Mutating an antibody Fv against a bacterial DUF4440 domain-containing protein

Target, a bacterial DUF4440 domain-containing protein: MSGAGLPADAALAAGLEVLERALHAPAVRADPERLDALLDEDFSEIGSSGQCYGRDAALQEIPLERAQVLIESEQYAVWLLADGLAQVRYRSRHYLDGQPQGWVLRSSLWRRHGDGWRMLFHQGTPEAR

Starting Fv, with heavy (HC) and light (LC) chains each numbered sequentially: VH: QVQLQHSGGGLEQPGGSLRISCAASGFTFSDYGMSWVRQAPGKGLQWVSTILARRSEAHYADSVRGRFTVSRDTSKNMVYLQMNSLRVEDTALYYCVKFAYRADFWGQGTLVTVSS VL: DIQMTQSPATLSVSPGETVTLSCRASQSIGYILAWYRHKAGQAPMILVSGKNKRESGAPARFSGSGYGTEFTLTITSLQSEDFAVYYCLQRYIFPKTFGQGTKVEVK

This is the structural model for those sequences.
Amino acid sequence: MSGAGLPADAALAAGLEVLERALHAPAVRADPERLDALLDEDFSEIGSSGQCYGRDAALQEIPLERAQVLIESEQYAVWLLADGLAQVRYRSRHYLDGQPQGWVLRSSLWRRHGDGWRMLFHQGTPEAR
Amino acid sequence: QVQLQHSGGGLEQPGGSLRISCAASGFTFSDYGMSWVRQAPGKGLQWVSTILARRSEAHYADSVRGRFTVSRDTSKNMVYLQMNSLRVEDTALYYCVKFAYRADFWGQGTLVTVSS
Amino acid sequence: DIQMTQSPATLSVSPGETVTLSCRASQSIGYILAWYRHKAGQAPMILVSGKNKRESGAPARFSGSGYGTEFTLTITSLQSEDFAVYYCLQRYIFPKTFGQGTKVEVK
């Protein structure tokens, strides 16, 4: 899938994949302050169900999963869209109470924040079967 | 400016029903879970119910599960608490609450009295 | 359900004193706890949440500490508005539960 910008260099791509995967880790998802540090002040998302969510709902409600949601992800690609703005694309599958859900295509926007990055936007689209 | 305006309180008999309401303004209503907290006379605060933003999933205190139903209408920015099978111990000041990561907002409360 | 136990039940102190209030959870809640001040006739006011995040508008004299099952709220240099009832709330798991409260009153 071609992006609007340039492919990110290897160091940036690896770094952003690590950050994206951190948001999938149960220990991070259970910890509102770790989520707060990874989410941009203007964070928003469109879930794979088509529902829109804001930053506060993510910070308050994701931690309530308590390891009932596990995330598997693969096929990462990272694009630098502009100075301080990158896109991470991948696919993921959630396990809800041990039950595998379908694969979802993911797109996240990351914005530079100081010497690091925070997720500005996330969207999931169910993969065609 | 966040505002939470209560309505619907009053007096009811044991076994009766009452619906209390909370009108929200000053924020993107659909982005937040909404909660009910009550305080009975001479008692502390008790969480009653929450309806979540991300799934519209409802949760209840054990003492009200099966009798109370929390709901929301995002087109009207309203939160409701339907209270059925009322008991004397449900007598309390009921607060509508927007629990948030940074700061809560609480309504002024509405009094529900259950007595014969 | 997680039971929250506050101590002491009542604290009699003079203005300007420093006090520490305690809250104990019946099982670990990490740091997912909030402290409230509740004055009669007013809605509760959140003071501190998380590891010691002072909420917007809360005075600097309030600080929180704790992790797991043991938590404290410290109030330095008590002011007239601080003579009130204080509650801890665990937000870790449903049902959310308040402690029974600590009343801070004038000696």

Every structure and binding outcome described here comes from computation rather than measurement.

1. Q: What do HC R102Q and LC F94Y do? A: They are predicted to be strongly deleterious. In the parent sequence, HC Arg102 in CDR-H3 grazes target Asp56, and LC Phe94 in CDR-L3 rests on target Leu64. The variant cannot be placed reliably, so contacts cannot show whether the lost charge or the added hydroxyl matters. Neither mutation is kept.

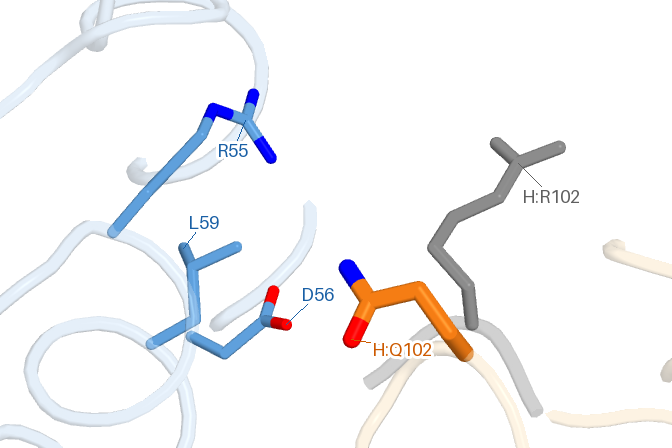
HC R102Q near target Arg55, Asp56 and Leu59, with the old side chain gray, the new orange and target residues blue. In every panel, a dashed line is a polar contact in that particular model; the discussion ignores those that don't recur across predictions.

2. Q: How do HC D31W, R55D, A100G and Y101W fare? A: The modelled interface improves, and all four enter the parent sequence. In CDR-H1, HC Asp31 touches only target Gly54, whereas tryptophan also covers Ser44, Cys52 and Tyr53. HC Trp101 retains tyrosine's packing against target Pro32, Asp36 and Leu59 but gives up the hydrogen bond to Asp36. HC positions 55 and 100 make little or no contact either way, while HC Arg54 switches its salt bridge from target Glu45 to Glu65. A broad ring covering the target's strands may explain the gain, though no mutation is isolated.

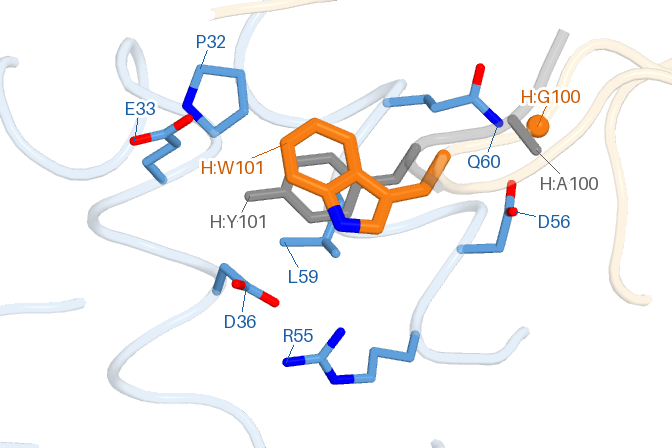
HC Y101W and A100G with target Pro32, Asp36, Asp56, Leu59 and Gln60.

3. Q: What follows from HC Y32H and A53Y? A: The pair is computed to be highly unfavorable and is dropped. HC Tyr32 lies against target Asp56, and HC Ala53 forms a backbone hydrogen bond with target Glu61. Tyrosine may be too bulky for the alanine's place, but the variant yields no dependable model to check this.

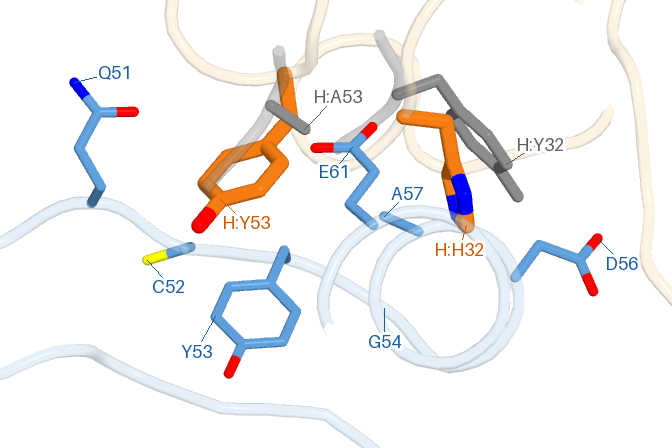
HC A53Y and Y32H with target Tyr53, Asp56, Ala57 and Glu61.

4. Q: What does HC R54N do alone? A: It is predicted to impair binding severely, so arginine stays. Despite nearby target Arg29, HC Arg54 in CDR-H2 packs against target Tyr53, Glu61 and Ile62, hydrogen-bonds to Tyr53 and forms a salt bridge with Glu65. The variant has no trustworthy placement, plausibly because asparagine lacks the necessary reach and charge.

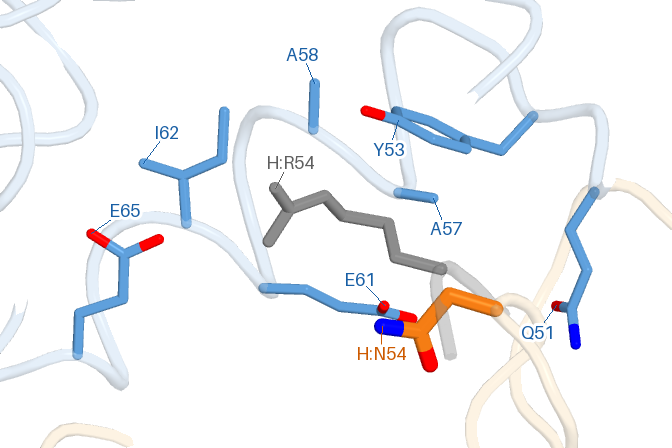
HC R54N, overlaid on the parent's pose, with target Tyr53, Glu61, Ile62 and Glu65.

5. Q: What about HC G33P, L52E and F99D with LC F94I? A: The modelled interface deteriorates, and the set is discarded. Replacing HC Leu52 with glutamate puts a negative charge beside target Glu61, a likely source of repulsion. HC Pro33 gains packing on target Ala57, while HC Asp99 and LC Ile94 preserve contacts with target Gln60 and Leu64, respectively. HC Arg54 loses its hydrogen bond to target Tyr53 and its contact with Ile62, so the cost may be shared.

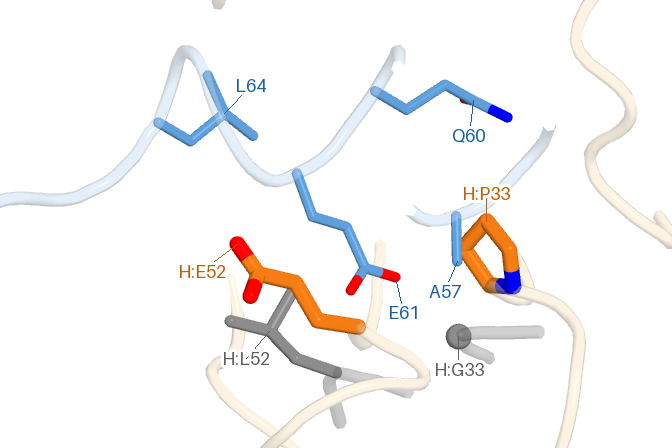
HC L52E and G33P with target Ala57, Gln60, Glu61 and Leu64.

6. Q: How does HC F99E fare alone? A: It is predicted to be beneficial and is carried forward. In CDR-H3, HC Phe99 makes a backbone hydrogen bond with target Gln60. Glutamate bonds to Gln60 through its side chain, and HC Gly100 now supplies a backbone bond. A carboxylate suits glutamine's amide, which may help outweigh losses elsewhere, including the salt bridge from LC Lys51 to target Glu33.

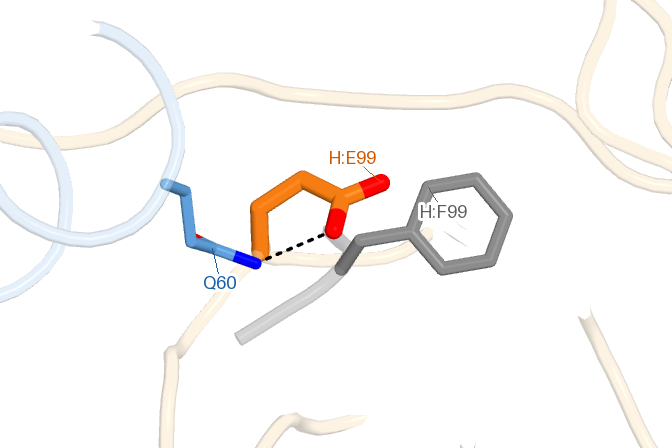
HC F99E with target Gln60.

7. Q: What happens with HC E99S and LC Y31R? A: They are computed to be unfavorable, leaving the parent sequence unchanged. The short HC Ser99 scarcely reaches target Gln60 and loses the hydrogen bond. In CDR-L1, LC Tyr31 packs along target Asp31, Pro32 and Glu33 and forms hydrogen bonds there; arginine finds no lasting contact despite the nearby acids. Either loss could be responsible.

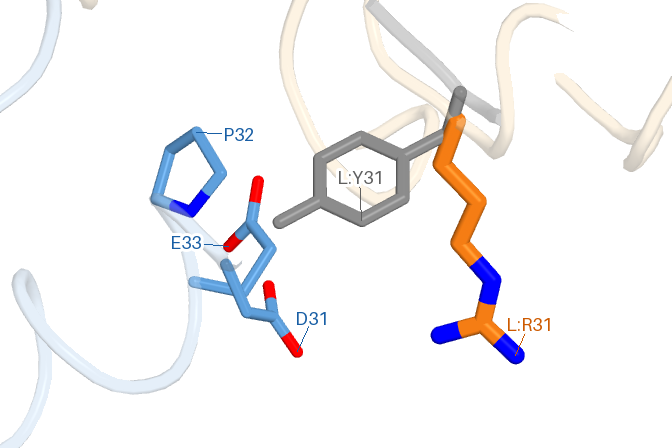
LC Y31R with target Asp31, Pro32 and Glu33.

8. Q: What is the effect of HC S56D? A: It is predicted to be neutral and is not retained. HC Ser56 in CDR-H2 only brushes target Gln51. The variant gains a backbone hydrogen bond there, and HC Asp55 bonds to target Ser49. The contacts do not explain why these additions bring no clear benefit.

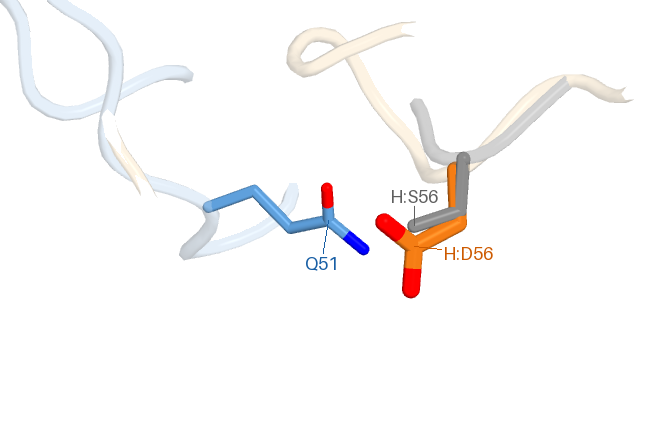
HC S56D with target Gln51.

9. Q: What comes of HC R54G and G100F with LC G50R and R91Y? A: This set is predicted to impair binding greatly and is rejected. Glycine removes the HC Arg54 side chain that pairs with target Glu65, while phenylalanine adds bulk where HC Gly100 bonds to target Gln60. LC Gly50 and Arg91 only skim target Glu33 and Gln60, respectively. No reliable complex emerges; given trial 4, losing HC Arg54 could suffice.

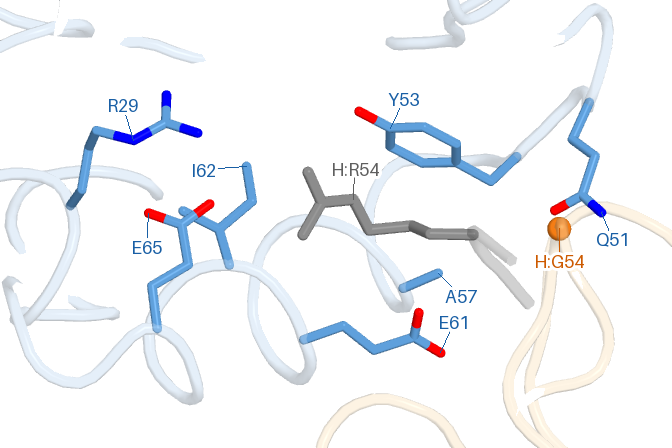
HC R54G, overlaid on the parent's pose, with target Arg29, Tyr53, Glu61, Ile62 and Glu65.

10. Q: What do HC L52F and LC Y92R do? A: They are predicted to improve binding, and both join the parent sequence. HC Phe52 keeps leucine's contacts with target Glu61 and Leu64 and extends to Glu65. LC Tyr92 hardly meets target Leu64, whereas arginine hydrogen-bonds to the backbone of target Ala30 and lies against Pro32. HC Glu57 also engages target Arg66. Both new side chains seem to profit from greater reach, but their contributions cannot be separated.

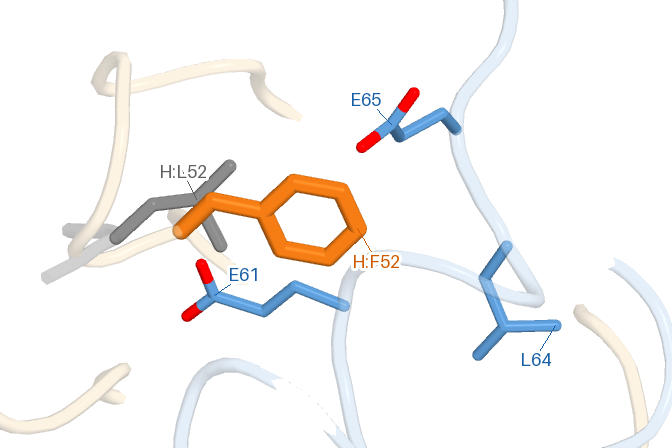
HC L52F with target Glu61, Leu64 and Glu65.

11. Q: How do HC S30D, F52Y and G100R fare with LC R92T? A: The computed effect is very unfavorable, and none is kept. HC Ser30 has no stable contact, but the other mutations add a hydroxyl to the ring against target Leu64, put a long side chain near Gln60 and remove the arginine reaching Ala30. Crowding or lost reach may contribute, although the variant's placement is too uncertain to tell.

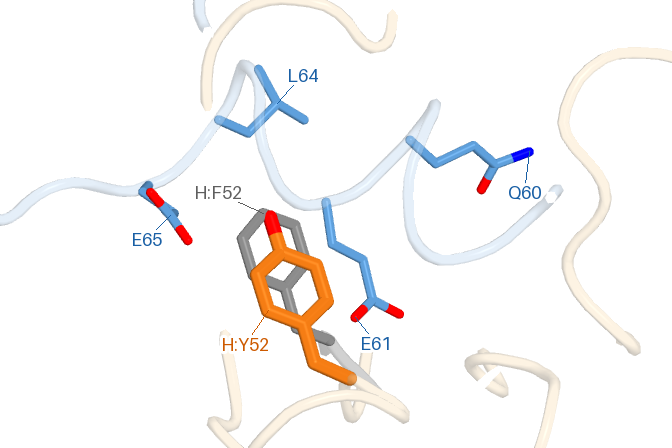
HC F52Y with target Gln60, Glu61, Leu64 and Glu65.

12. Q: What about HC R54L with LC I93L? A: The pair is predicted to be severely deleterious and is set aside. LC Ile93 is marginal to target Leu64, whereas HC Arg54 is extensively engaged, making its replacement the likelier cause. No convincing pose is found. Leucine offers hydrophobic bulk but cannot reproduce the salt bridge to target Glu65.

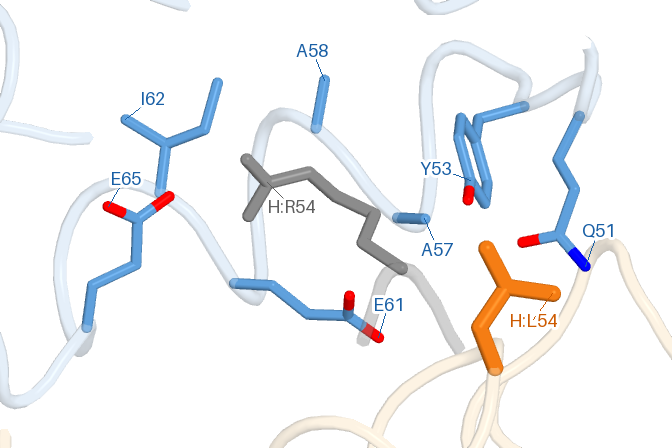
HC R54L, overlaid on the parent's pose, with target Tyr53, Ala57, Glu61, Ile62 and Glu65.

13. Q: What follows from HC S30N and F52I? A: The modelled interface deteriorates, so the parent sequence stands. HC Asn30 adds only a glancing contact with target Cys52. HC Ile52 still meets target Glu61 but loses Leu64 and Glu65, and HC Glu57 releases target Arg66. Polar contacts gained elsewhere apparently cannot compensate for the surface the ring covered.

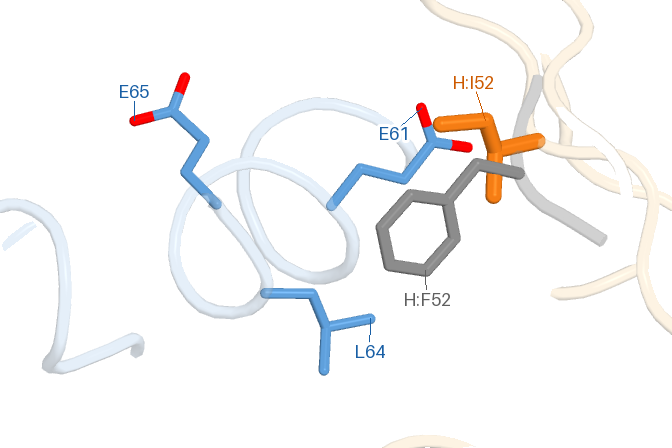
HC F52I with target Glu61, Leu64 and Glu65.

14. Q: What happens with HC F52N and W101Y plus LC I29Y and I32V? A: They are computed to be strongly unfavorable and are dropped. HC Asn52 loses target Leu64 and Glu65, and neighboring CDR-H2 contacts with target Arg66 disappear. HC Tyr101 trades packing on target Asp36 for Gln60. LC Val32 no longer reaches target Pro32, and LC Tyr29 loses a faint contact with Glu33. Reduced packing at several sites probably adds up.

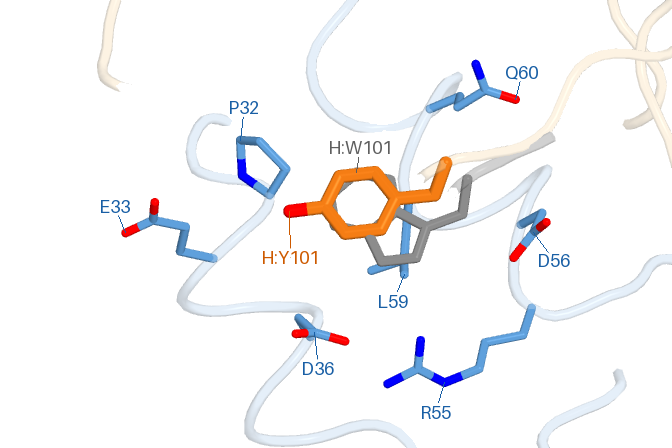
HC W101Y with target Pro32, Asp36, Asp56, Leu59 and Gln60.

15. Q: How do HC H59D and E99H fare? A: They are predicted to impair binding, and neither is adopted. HC His59 in CDR-H2 hydrogen-bonds to target Arg66, but aspartate holds no contact despite its complementary charge; HC Glu57 and Ala58 also let go of Arg66. HC His99 loses glutamate's hydrogen bond to target Gln60. Either disruption could account for the outcome.

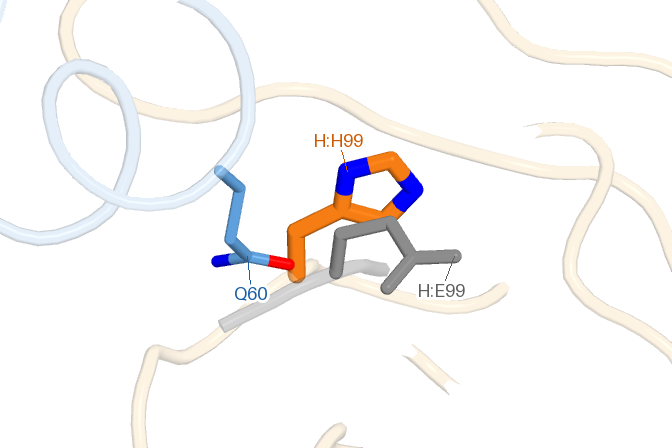
HC E99H with target Gln60.

The best design comes from trial 10 and carries HC D31W, L52F, R55D, F99E, A100G and Y101W with LC Y92R. Its interface is confidently modelled and is computed to be far more favorable than the starting one.

Final sequence: VH: QVQLQHSGGGLEQPGGSLRISCAASGFTFSWYGMSWVRQAPGKGLQWVSTIFARDSEAHYADSVRGRFTVSRDTSKNMVYLQMNSLRVEDTALYYCVKEGWRADFWGQGTLVTVSS VL: DIQMTQSPATLSVSPGETVTLSCRASQSIGYILAWYRHKAGQAPMILVSGKNKRESGAPARFSGSGYGTEFTLTITSLQSEDFAVYYCLQRRIFPKTFGQGTKVEVK

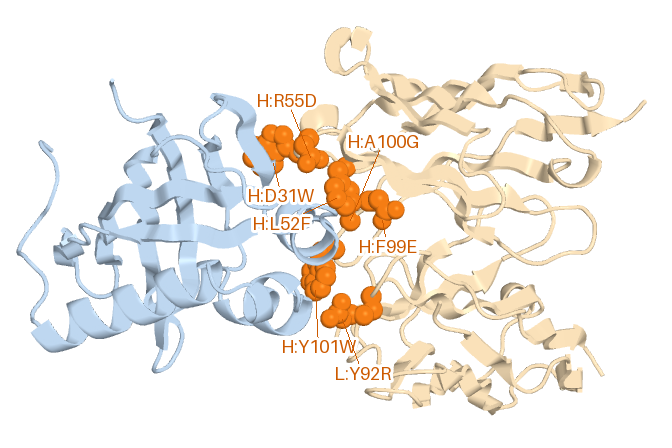
The final complex, with the target pale blue, the binder pale orange and side chains that differ from the start as orange spheres.

The predictions favor a binder that follows the target's helix from Asp56 to Leu64 and reaches the loop beyond it. The clearest evidence, from single mutations, supports a long, positive arginine at HC 54, pairing with target Glu65, and glutamate at HC 99, hydrogen-bonding to target Gln60.

Combined mutations suggest a preference for broad aromatic side chains: HC Trp31 over target Ser44 and Cys52 to Gly54, HC Phe52 across target Glu61, Leu64 and Glu65, and HC Trp101 against target Pro32, Asp36, Asp56 and Leu59. The favored design also places LC Tyr31, Ile32 and Arg92 around target Ala30 to Asp36, and HC Glu57 and His59 at target Arg66.

The predictions argue against replacing HC Arg54 and, more tentatively, against acidic or smaller residues at HC 52 and bulky ones at HC 53 or 100. They give little reason to trade an established contact for a merely complementary charge.